Nanobody design against a RelE/ParE family toxin from Chloroflexia bacterium

This site asks a binder to cover nonpolar surface while satisfying the polar groups mixed into it. A helical face combines aromatic and small aliphatic side chains with amides, and an adjoining loop presents arginine and histidine. The target is a type II toxin-antitoxin system RelE/ParE family toxin, or possibly one domain of it, and the binder is a 112-residue nanobody. All structures and outcomes here are computed predictions, untested by experiment.

Target: MQSNIRLIITPDAETDIRDILRYTQEQWGRPQRNAYFAVLKQAARRIQSFPEIGRERESGVREYALRHHVVLYRFEGDTVSILRVMHPRRLRD

Starting nanobody: EVQLVESGGGLVQAGGSLRLSCVASGITIRNDHMAWYRQPPGNERDWVATIAEGVTVYADSVKGRFTVSRDNAKNTLYLQMNSLEPEDTATYYCWDADSQIWGQGTLVTVSS

The two are predicted to dock like this:
């Protein structure tokens, strides 16, 4: 792990996160919205620390799975770019 | 059906400790977004602590004294309460986000 990996949150991912947190607050209340934001921040930090932790979808694009969302990101050079945060695929049936 | 059952409450002297348990059935709580709340006598239900994906968060009033944890093998959520104070007197409830169910509550009374 290199301490110089740059982390970028794209505008699309920022919008995704904002929408997720609004929904979470509406459904579960403010304390739980704040806790879930901490979960998303931890995921971003883990990806930054271990850029190859996510499952590769296609060249350079990876998925990091959480219980309620998937973080789609790209790792190229020394940069991690969080591309989207979206509802996970239905893989558990 | 999904059910949460709290236990471990009781009467304790100020400065003492208790560990509450919340046993889940009908769901596996392994990575669930779950929380403890409490309702002091005559007051509204207040948030205490949350656990989600290994992240734990606490209300300022209990930070440093209470610890939430989970035992996946026993499908049980815990609240370890140390340095208890009379204002911690309340009925304590566990809550699961996905099912949005509450347990029945367990009463904690802290005497001075």
């Amino acid at each position: 792990m290199q301490s110089n990996i740059r982390l970028i949150i794209t505008p699309d991912a920022e919008t995704d996160i904002r929408d997720i947190l609004r929904y979470t607050q509406e459904q579960w209340g403010r304390p739980q919205r704040n806790a879930y934001f901490a979960v998303l921040k931890q995921a971003a930090r883990r990806i930054q620390s271990f850029p190859e932790i996510g499952r590769e979808r296609e060249s350079g694009v990876r998925e990091y799975a959480l219980r309620h969302h998937v973080v789609l990101y790209r790792f190229e050079g020394d940069t991690v770019s969080i591309l989207r945060v979206m509802h996970p695929r239905r893989l558990r049936d | 059906e999904v059910q949460l059952v709290e236990s471990g409450g009781g009467l304790v002297q100020a400065g003492g400790s208790l560990r509450l348990s919340c046993v889940a059935s009908g769901i596996t709580i392994r990575n669930d977004h779950m929380a403890w709340y409490r309702q002091p006598p005559g007051n509204e239900r207040d948030w205490v602590a949350t656990i989600a994906e290994g992240v734990t968060v606490y209300a300022d009033s209990v930070k440093g004294r209470f610890t939430v944890s989970r035992d996946n093998a026993k499908n049980t959520l815990y609240l370890q309460m140390n340095s208890l104070e009379p204002e911690d007197t309340a009925t304590y409830y566990c809550w699961d986000a996905d099912s949005q169910i509450w347990g029945q509550g367990t009463l904690v009374t802290v005497s001075s």

Numbering runs sequentially along each chain and follows no antibody scheme. Replacements are always in the binder, and each mutant is built on and compared with the working design, the highest ranked up to that point.

Initially, binder His33, Tyr37 and Thr50 hydrogen-bond to target Gln32, and framework Trp47 rests against target Pro31. CDR2 lies along the helix, CDR3 covers target Trp28, and binder Asp32 and Asp98 form salt bridges with target Arg67.

1. A52P with A97S scores far below the working design. Binder Ala52 grazes target Val39, while Ala97 contacts target Trp28 and hydrogen-bonds to it through the backbone. Proline may distort CDR2, or serine may be too polar beside the indole, but the mutant has no reliable pose to settle the question.

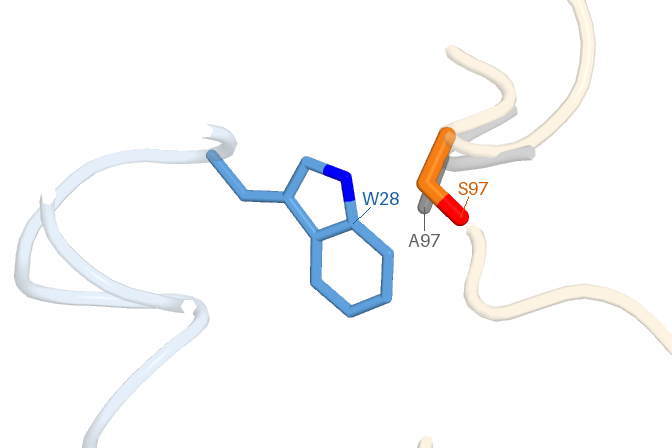
A97S beside target Trp28, overlaid on the earlier pose, with the old side chain gray, the new one orange and target residues blue. Only one of the repeated predictions is pictured each time, with dashes for its possible hydrogen bonds; the text counts only contacts that most of the models share.

2. The predicted effect of T50E with V55F is strongly negative. Binder Thr50 hydrogen-bonds to target Gln32 beside Ala35, and binder Val55 sits against target Ala38, Val39 and Gln42. The mutant cannot be placed with confidence, perhaps because larger side chains crowd the helix.

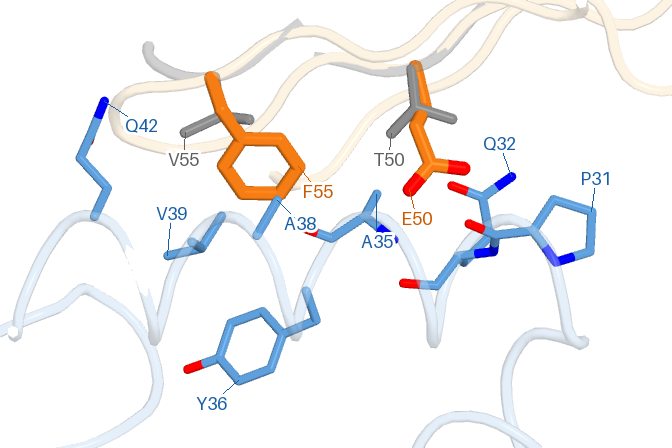
T50E and V55F overlaid on the earlier pose, near target Gln32, Ala35, Ala38, Val39 and Gln42.

3. V57H with D98E ranks much lower. Binder Val57 covers target Ala35, and Asp98 engages target Arg67 and His68. Histidine brings polarity to a methyl contact, and glutamate extends the acid's reach. Either could matter, as the new arrangement is uncertain.

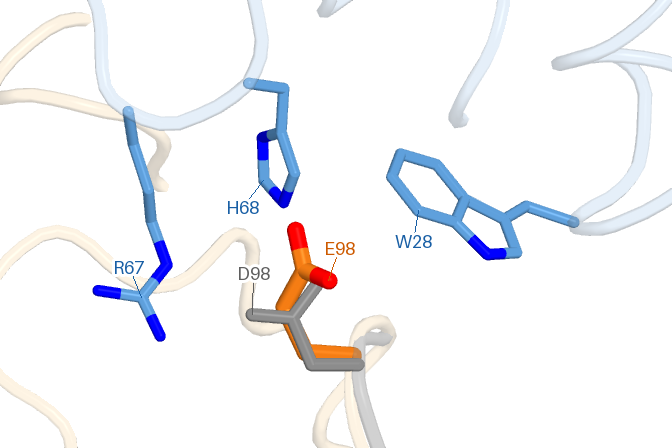
D98E overlaid on the earlier pose, with target Trp28, Arg67 and His68.

4. T28R with D32E scores above the working design. Binder Thr28 has no consistent contact, whereas Arg28 hydrogen-bonds to target Arg67 through its own backbone. Binder Glu32 keeps the salt bridge, lies against Arg67 and adds a hydrogen bond to target His68, plausibly thanks to its extra methylene. Binder Asp98 gives up its polar bonds to both residues, Glu53 loses its close packing with Arg67, and Gln100 now meets target Trp28. Both replacements carry forward, with the credit undivided.

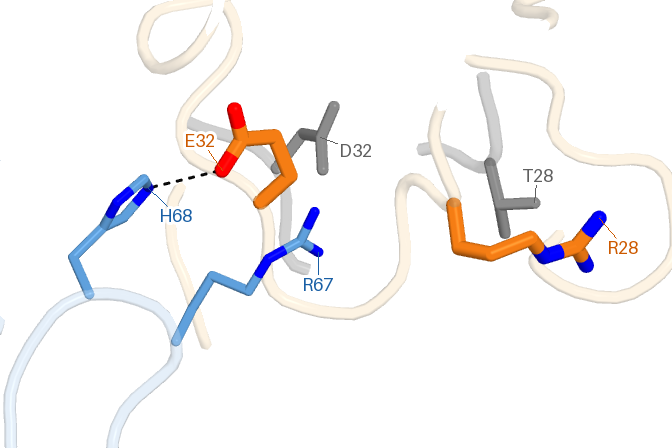
T28R and D32E with target Arg67 and His68.

5. E53F with A97L has a large negative predicted effect. Binder Glu53 lies against target Val39 and Leu66 and hydrogen-bonds to the Arg67 backbone, which phenylalanine's ring cannot do. Leucine also adds bulk beside target Trp28. No dependable pose emerges to distinguish these explanations.

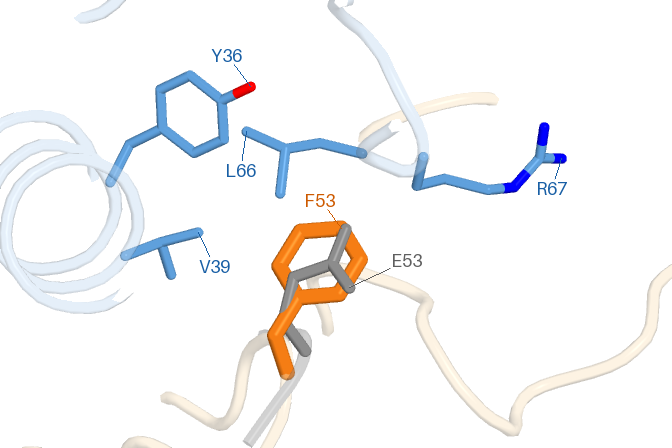
E53F with target Tyr36, Val39, Leu66 and Arg67.

6. Together, R28K, V55Y and A97L rank far lower, and the binding mode is unresolved. Lysine could in principle keep binder Arg28's backbone bond to target Arg67. Suspicion falls more readily on tyrosine against target Ala38 and Val39, or leucine against target Trp28, though neither is isolated.

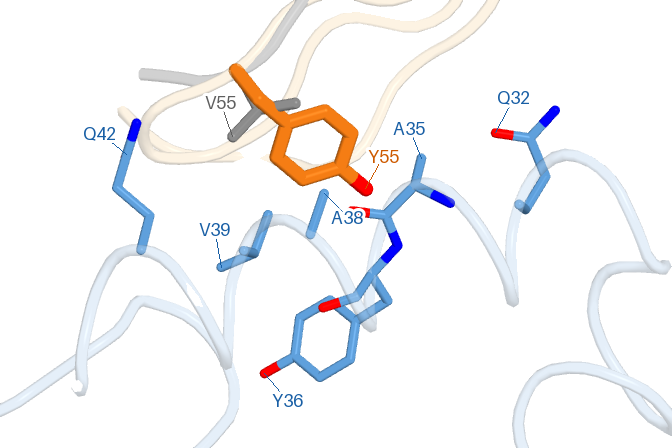
V55Y overlaid on the earlier pose, near target Ala38, Val39 and Gln42.

7. The mutant combining I29F, G54L and V55R scores far below the working design. Binder Ile29 and Gly54 only skim target Arg67 and Gln42, respectively. With no trustworthy pose, one guess is that arginine puts a long, charged chain where binder Val55 makes a compact nonpolar contact.

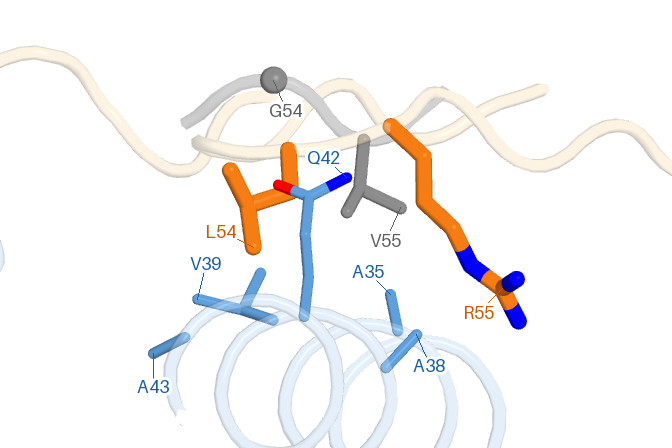
G54L and V55R overlaid on the earlier pose, near target Ala38, Val39 and Gln42.

8. For R28L, R30L and T50I, the predicted effect is strongly negative and the placement uncertain. Both binder arginines bond to target Arg67 through their backbones, so those contacts do not explain a side-chain preference. Isoleucine does remove the hydroxyl that binder Thr50 offers target Gln32.

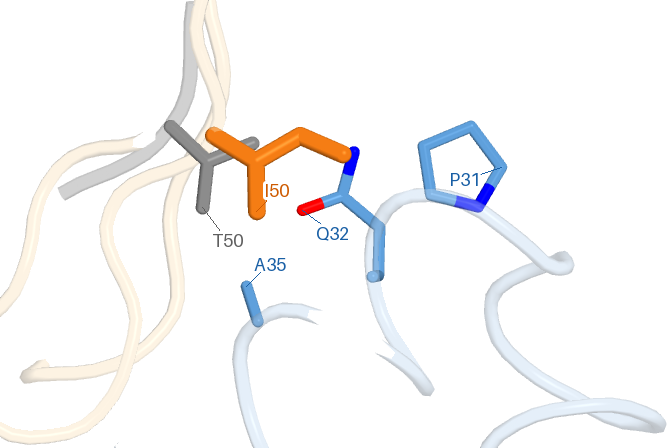
T50I overlaid on the earlier pose, with target Pro31, Gln32 and Ala35.

9. W95F, A97G and Q100K rank much lower as a set. All three binder positions touch target Trp28, and Trp95 also meets target Gln32. A smaller ring and a missing methyl may leave the target indole poorly covered, although the mutant's contacts cannot be assigned reliably.

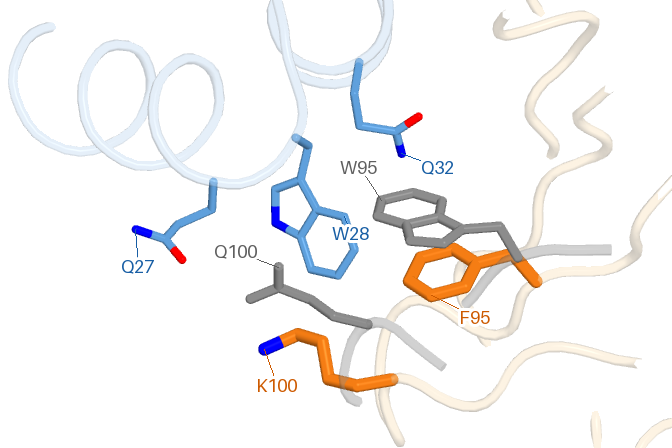
W95F and Q100K with target Gln27, Trp28 and Gln32.

10. E53M with D98N scores far below the working design and yields no convincing complex. Methionine gives up binder Glu53's hydrogen bond to the target Arg67 backbone, and asparagine neutralizes the acid touching target His68. Losing negative charge near this basic loop is a plausible cost.

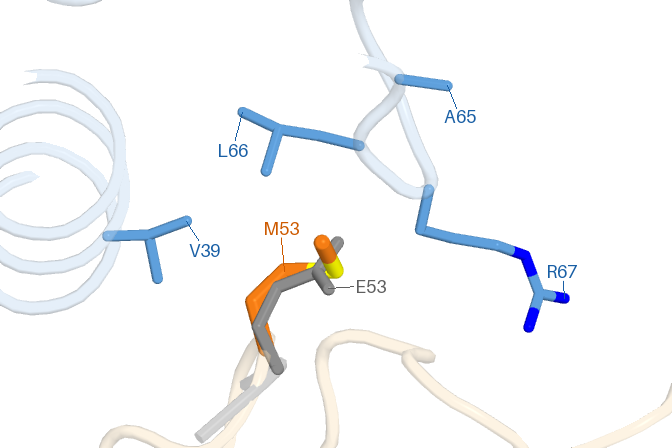
E53M overlaid on the earlier pose, with target Val39, Leu66 and Arg67.

11. E32Q with T50M ranks far lower. Glutamine matches binder Glu32 in length but cannot form its salt bridge to target Arg67, while methionine lacks Thr50's hydroxyl for target Gln32. Either loss might explain why the pose becomes indeterminate.

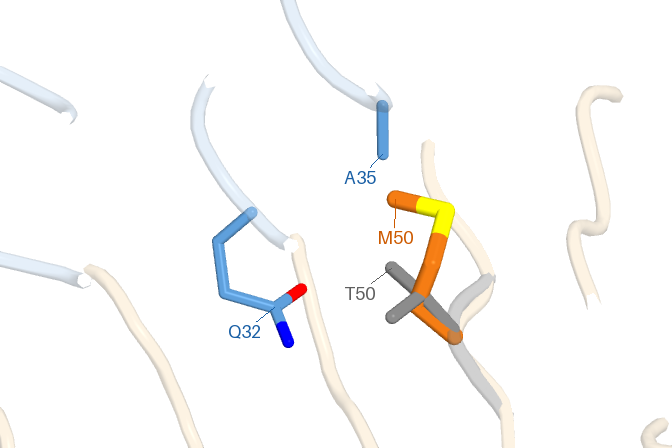
T50M overlaid on the earlier pose, with target Gln32 and Ala35.

12. A52H with D98P gives a large negative predicted effect, without a settled pose. Histidine needs more room than binder Ala52 occupies near target Val39. Proline removes the acid beside target His68 and may also bend CDR3.

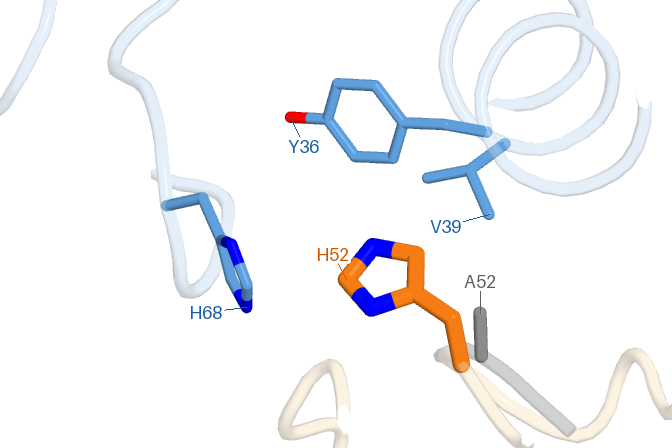
A52H with target Tyr36, Val39 and His68.

13. I27Y, W95V and A97M together score far below the working design. Binder Ile27 only brushes target Arg67, and Ala97 borders target Trp28. Valine removes most of the surface that binder Trp95 lays against target Trp28 and Gln32, a likely cost, though the new geometry is unclear.

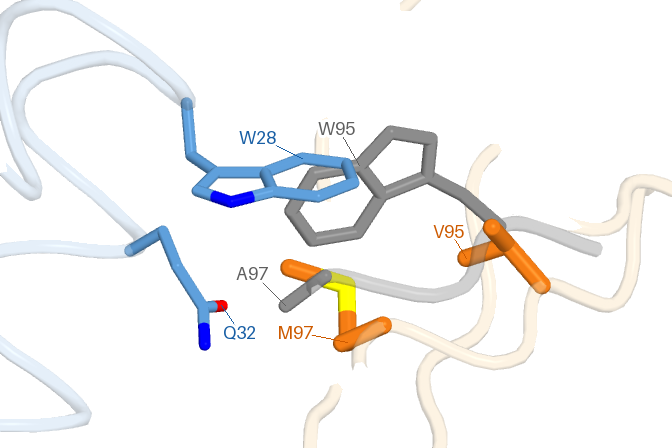
W95V and A97M with target Trp28 and Gln32.

14. R30K with A35R ranks much lower, and no placement is credible. Lysine retains the charge of binder Arg30, whose bond to target Arg67 uses the backbone. Binder Ala35 has only glancing contact with target Gln32, but an arginine there could crowd the binder residues surrounding that amide.

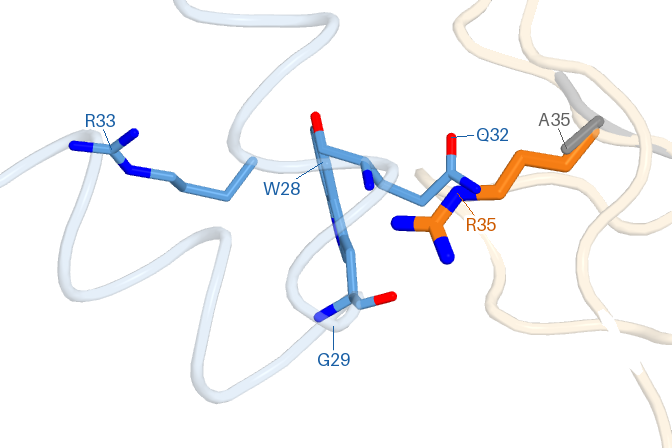
A35R overlaid on the earlier pose, near target Trp28, Gln32 and Arg33.

15. The predicted effect of G54E, V57I and A97I is positive. Where binder Gly54 grazes target Gln42, Glu54 forms a salt bridge with target Arg46. Binder Ile57 extends valine's contact with target Ala35 to Pro31 and Asn34. Binder Ile97 stays against target Trp28, although its backbone hydrogen bond disappears, as does binder His33's contact with that ring. The new charge pair and wider coverage may outweigh these losses. All three replacements enter the working design, with none tested alone.

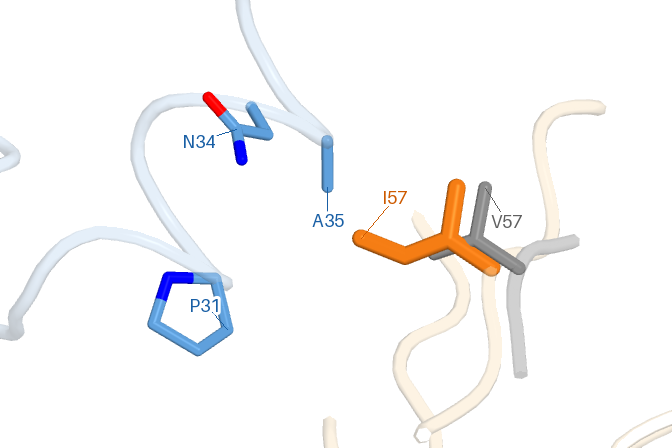
V57I with target Pro31, Asn34 and Ala35.

16. E32Y with E53V scores far below the working design. Binder Tyr32 still touches and hydrogen-bonds to target Arg67, but loses the salt bridge and the bond to target His68. Binder Val53 keeps only target Val39, releasing Leu66 and the Arg67 backbone. The backbone bonds of binder Arg28 and Arg30 also go, along with His33's contact with target Tyr36. Binder Asp98 regains its bonds to the target loop, which apparently does not compensate.

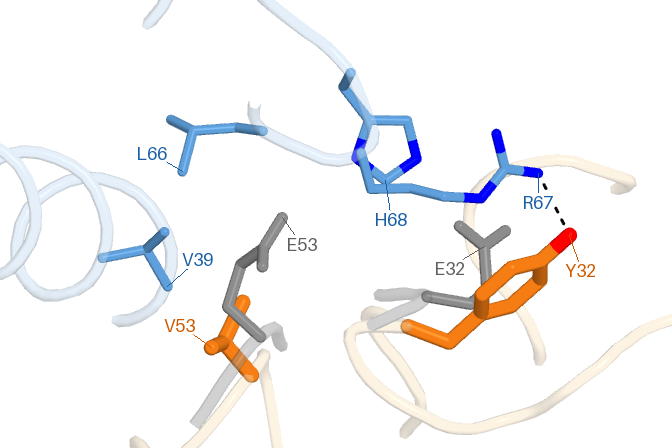
E32Y and E53V with target Val39, Leu66, Arg67 and His68.

17. R28K, I57T and Q100Y rank far lower in combination, leaving the pose in doubt. Threonine is shorter and more polar than binder Ile57, and may cover target Pro31 and Ala35 less well. Tyrosine adds bulk beside target Trp28, while binder Arg28's backbone contact offers no explanation for any effect of lysine.

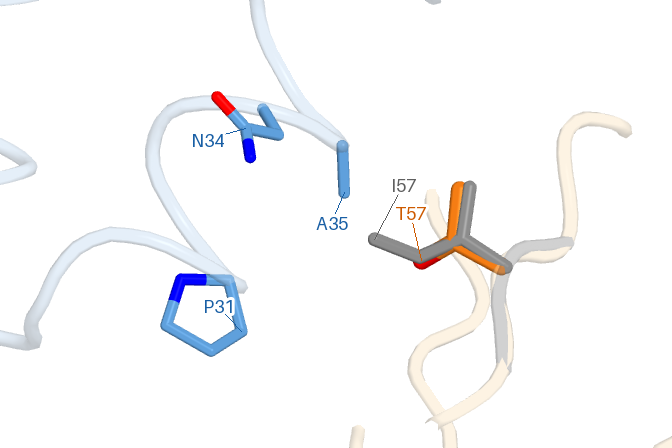
I57T overlaid on the earlier pose, with target Pro31, Asn34 and Ala35.

18. I27Y, E32D and I57L have a strongly negative predicted effect. Binder Tyr27 makes no lasting contact, and Leu57 keeps target Asn34 and Ala35 but misses Pro31. Binder Asp32 retains only the salt bridge to target Arg67, with Asp98 again bonding to Arg67 and His68. Binder Arg28 and Arg30 lose their backbone bonds, and His33 its hydrogen bond to target Gln32, which Ile97 now touches. The pattern suggests that reach and branching matter even when charge and hydrophobicity are conserved.

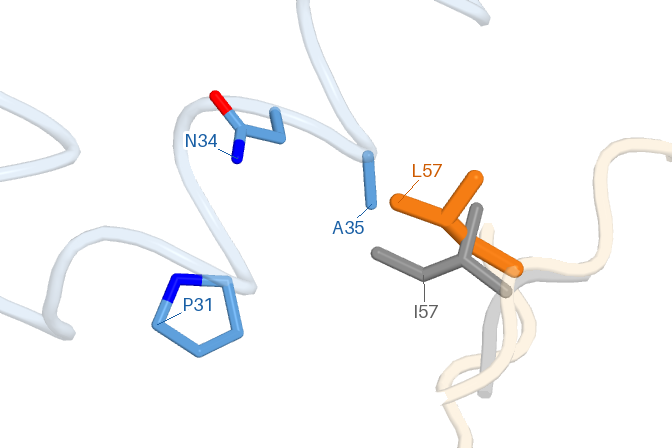
I57L with target Pro31, Asn34 and Ala35.

The best design overall is mutant 15, carrying T28R, D32E, G54E, V57I and A97I. It ranks far higher than the starting nanobody, and its interface is predicted with confidence.

Final nanobody: EVQLVESGGGLVQAGGSLRLSCVASGIRIRNEHMAWYRQPPGNERDWVATIAEEVTIYADSVKGRFTVSRDNAKNTLYLQMNSLEPEDTATYYCWDIDSQIWGQGTLVTVSS

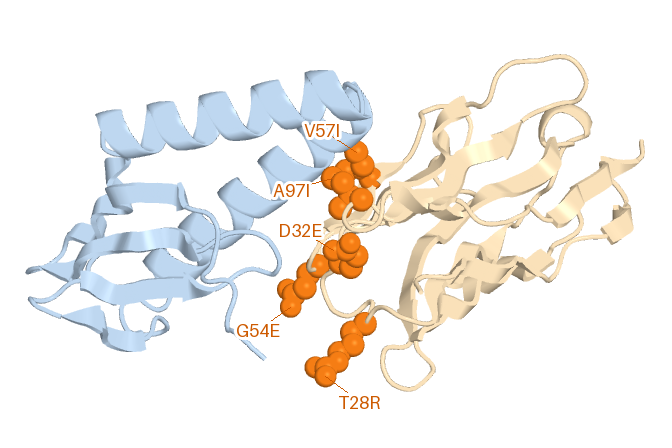
The final complex, with the target pale blue, the binder pale orange and side chains that differ from the start as orange spheres.

The predictions favor acids at the basic edges of this site, though every preference is inferred from combined replacements. Binder Glu32 serves target Arg67 and His68, Glu53 the Arg67 backbone, and Glu54 target Arg46. Binder Arg28 and Arg30 add backbone bonds to Arg67, and Asp98 rests against His68.

At the center, the favored design surrounds target Gln32 with hydrogen-bonding side chains at binder His33, Tyr37 and Thr50. It covers target Trp28 with binder Trp95, Ile97 and Gln100, and follows the helix with Trp47 and the beta-branched, nonpolar Val55 and Ile57. Hydrophobicity alone seems insufficient, since leucine at binder positions 57 and 97 appears only in low-ranking mutants.

The predictions argue against neutralizing binder Glu32 or Glu53, shortening Glu32, removing the Thr50 hydroxyl, shrinking Trp95, and placing bulky side chains at binder positions 35, 52 or 55.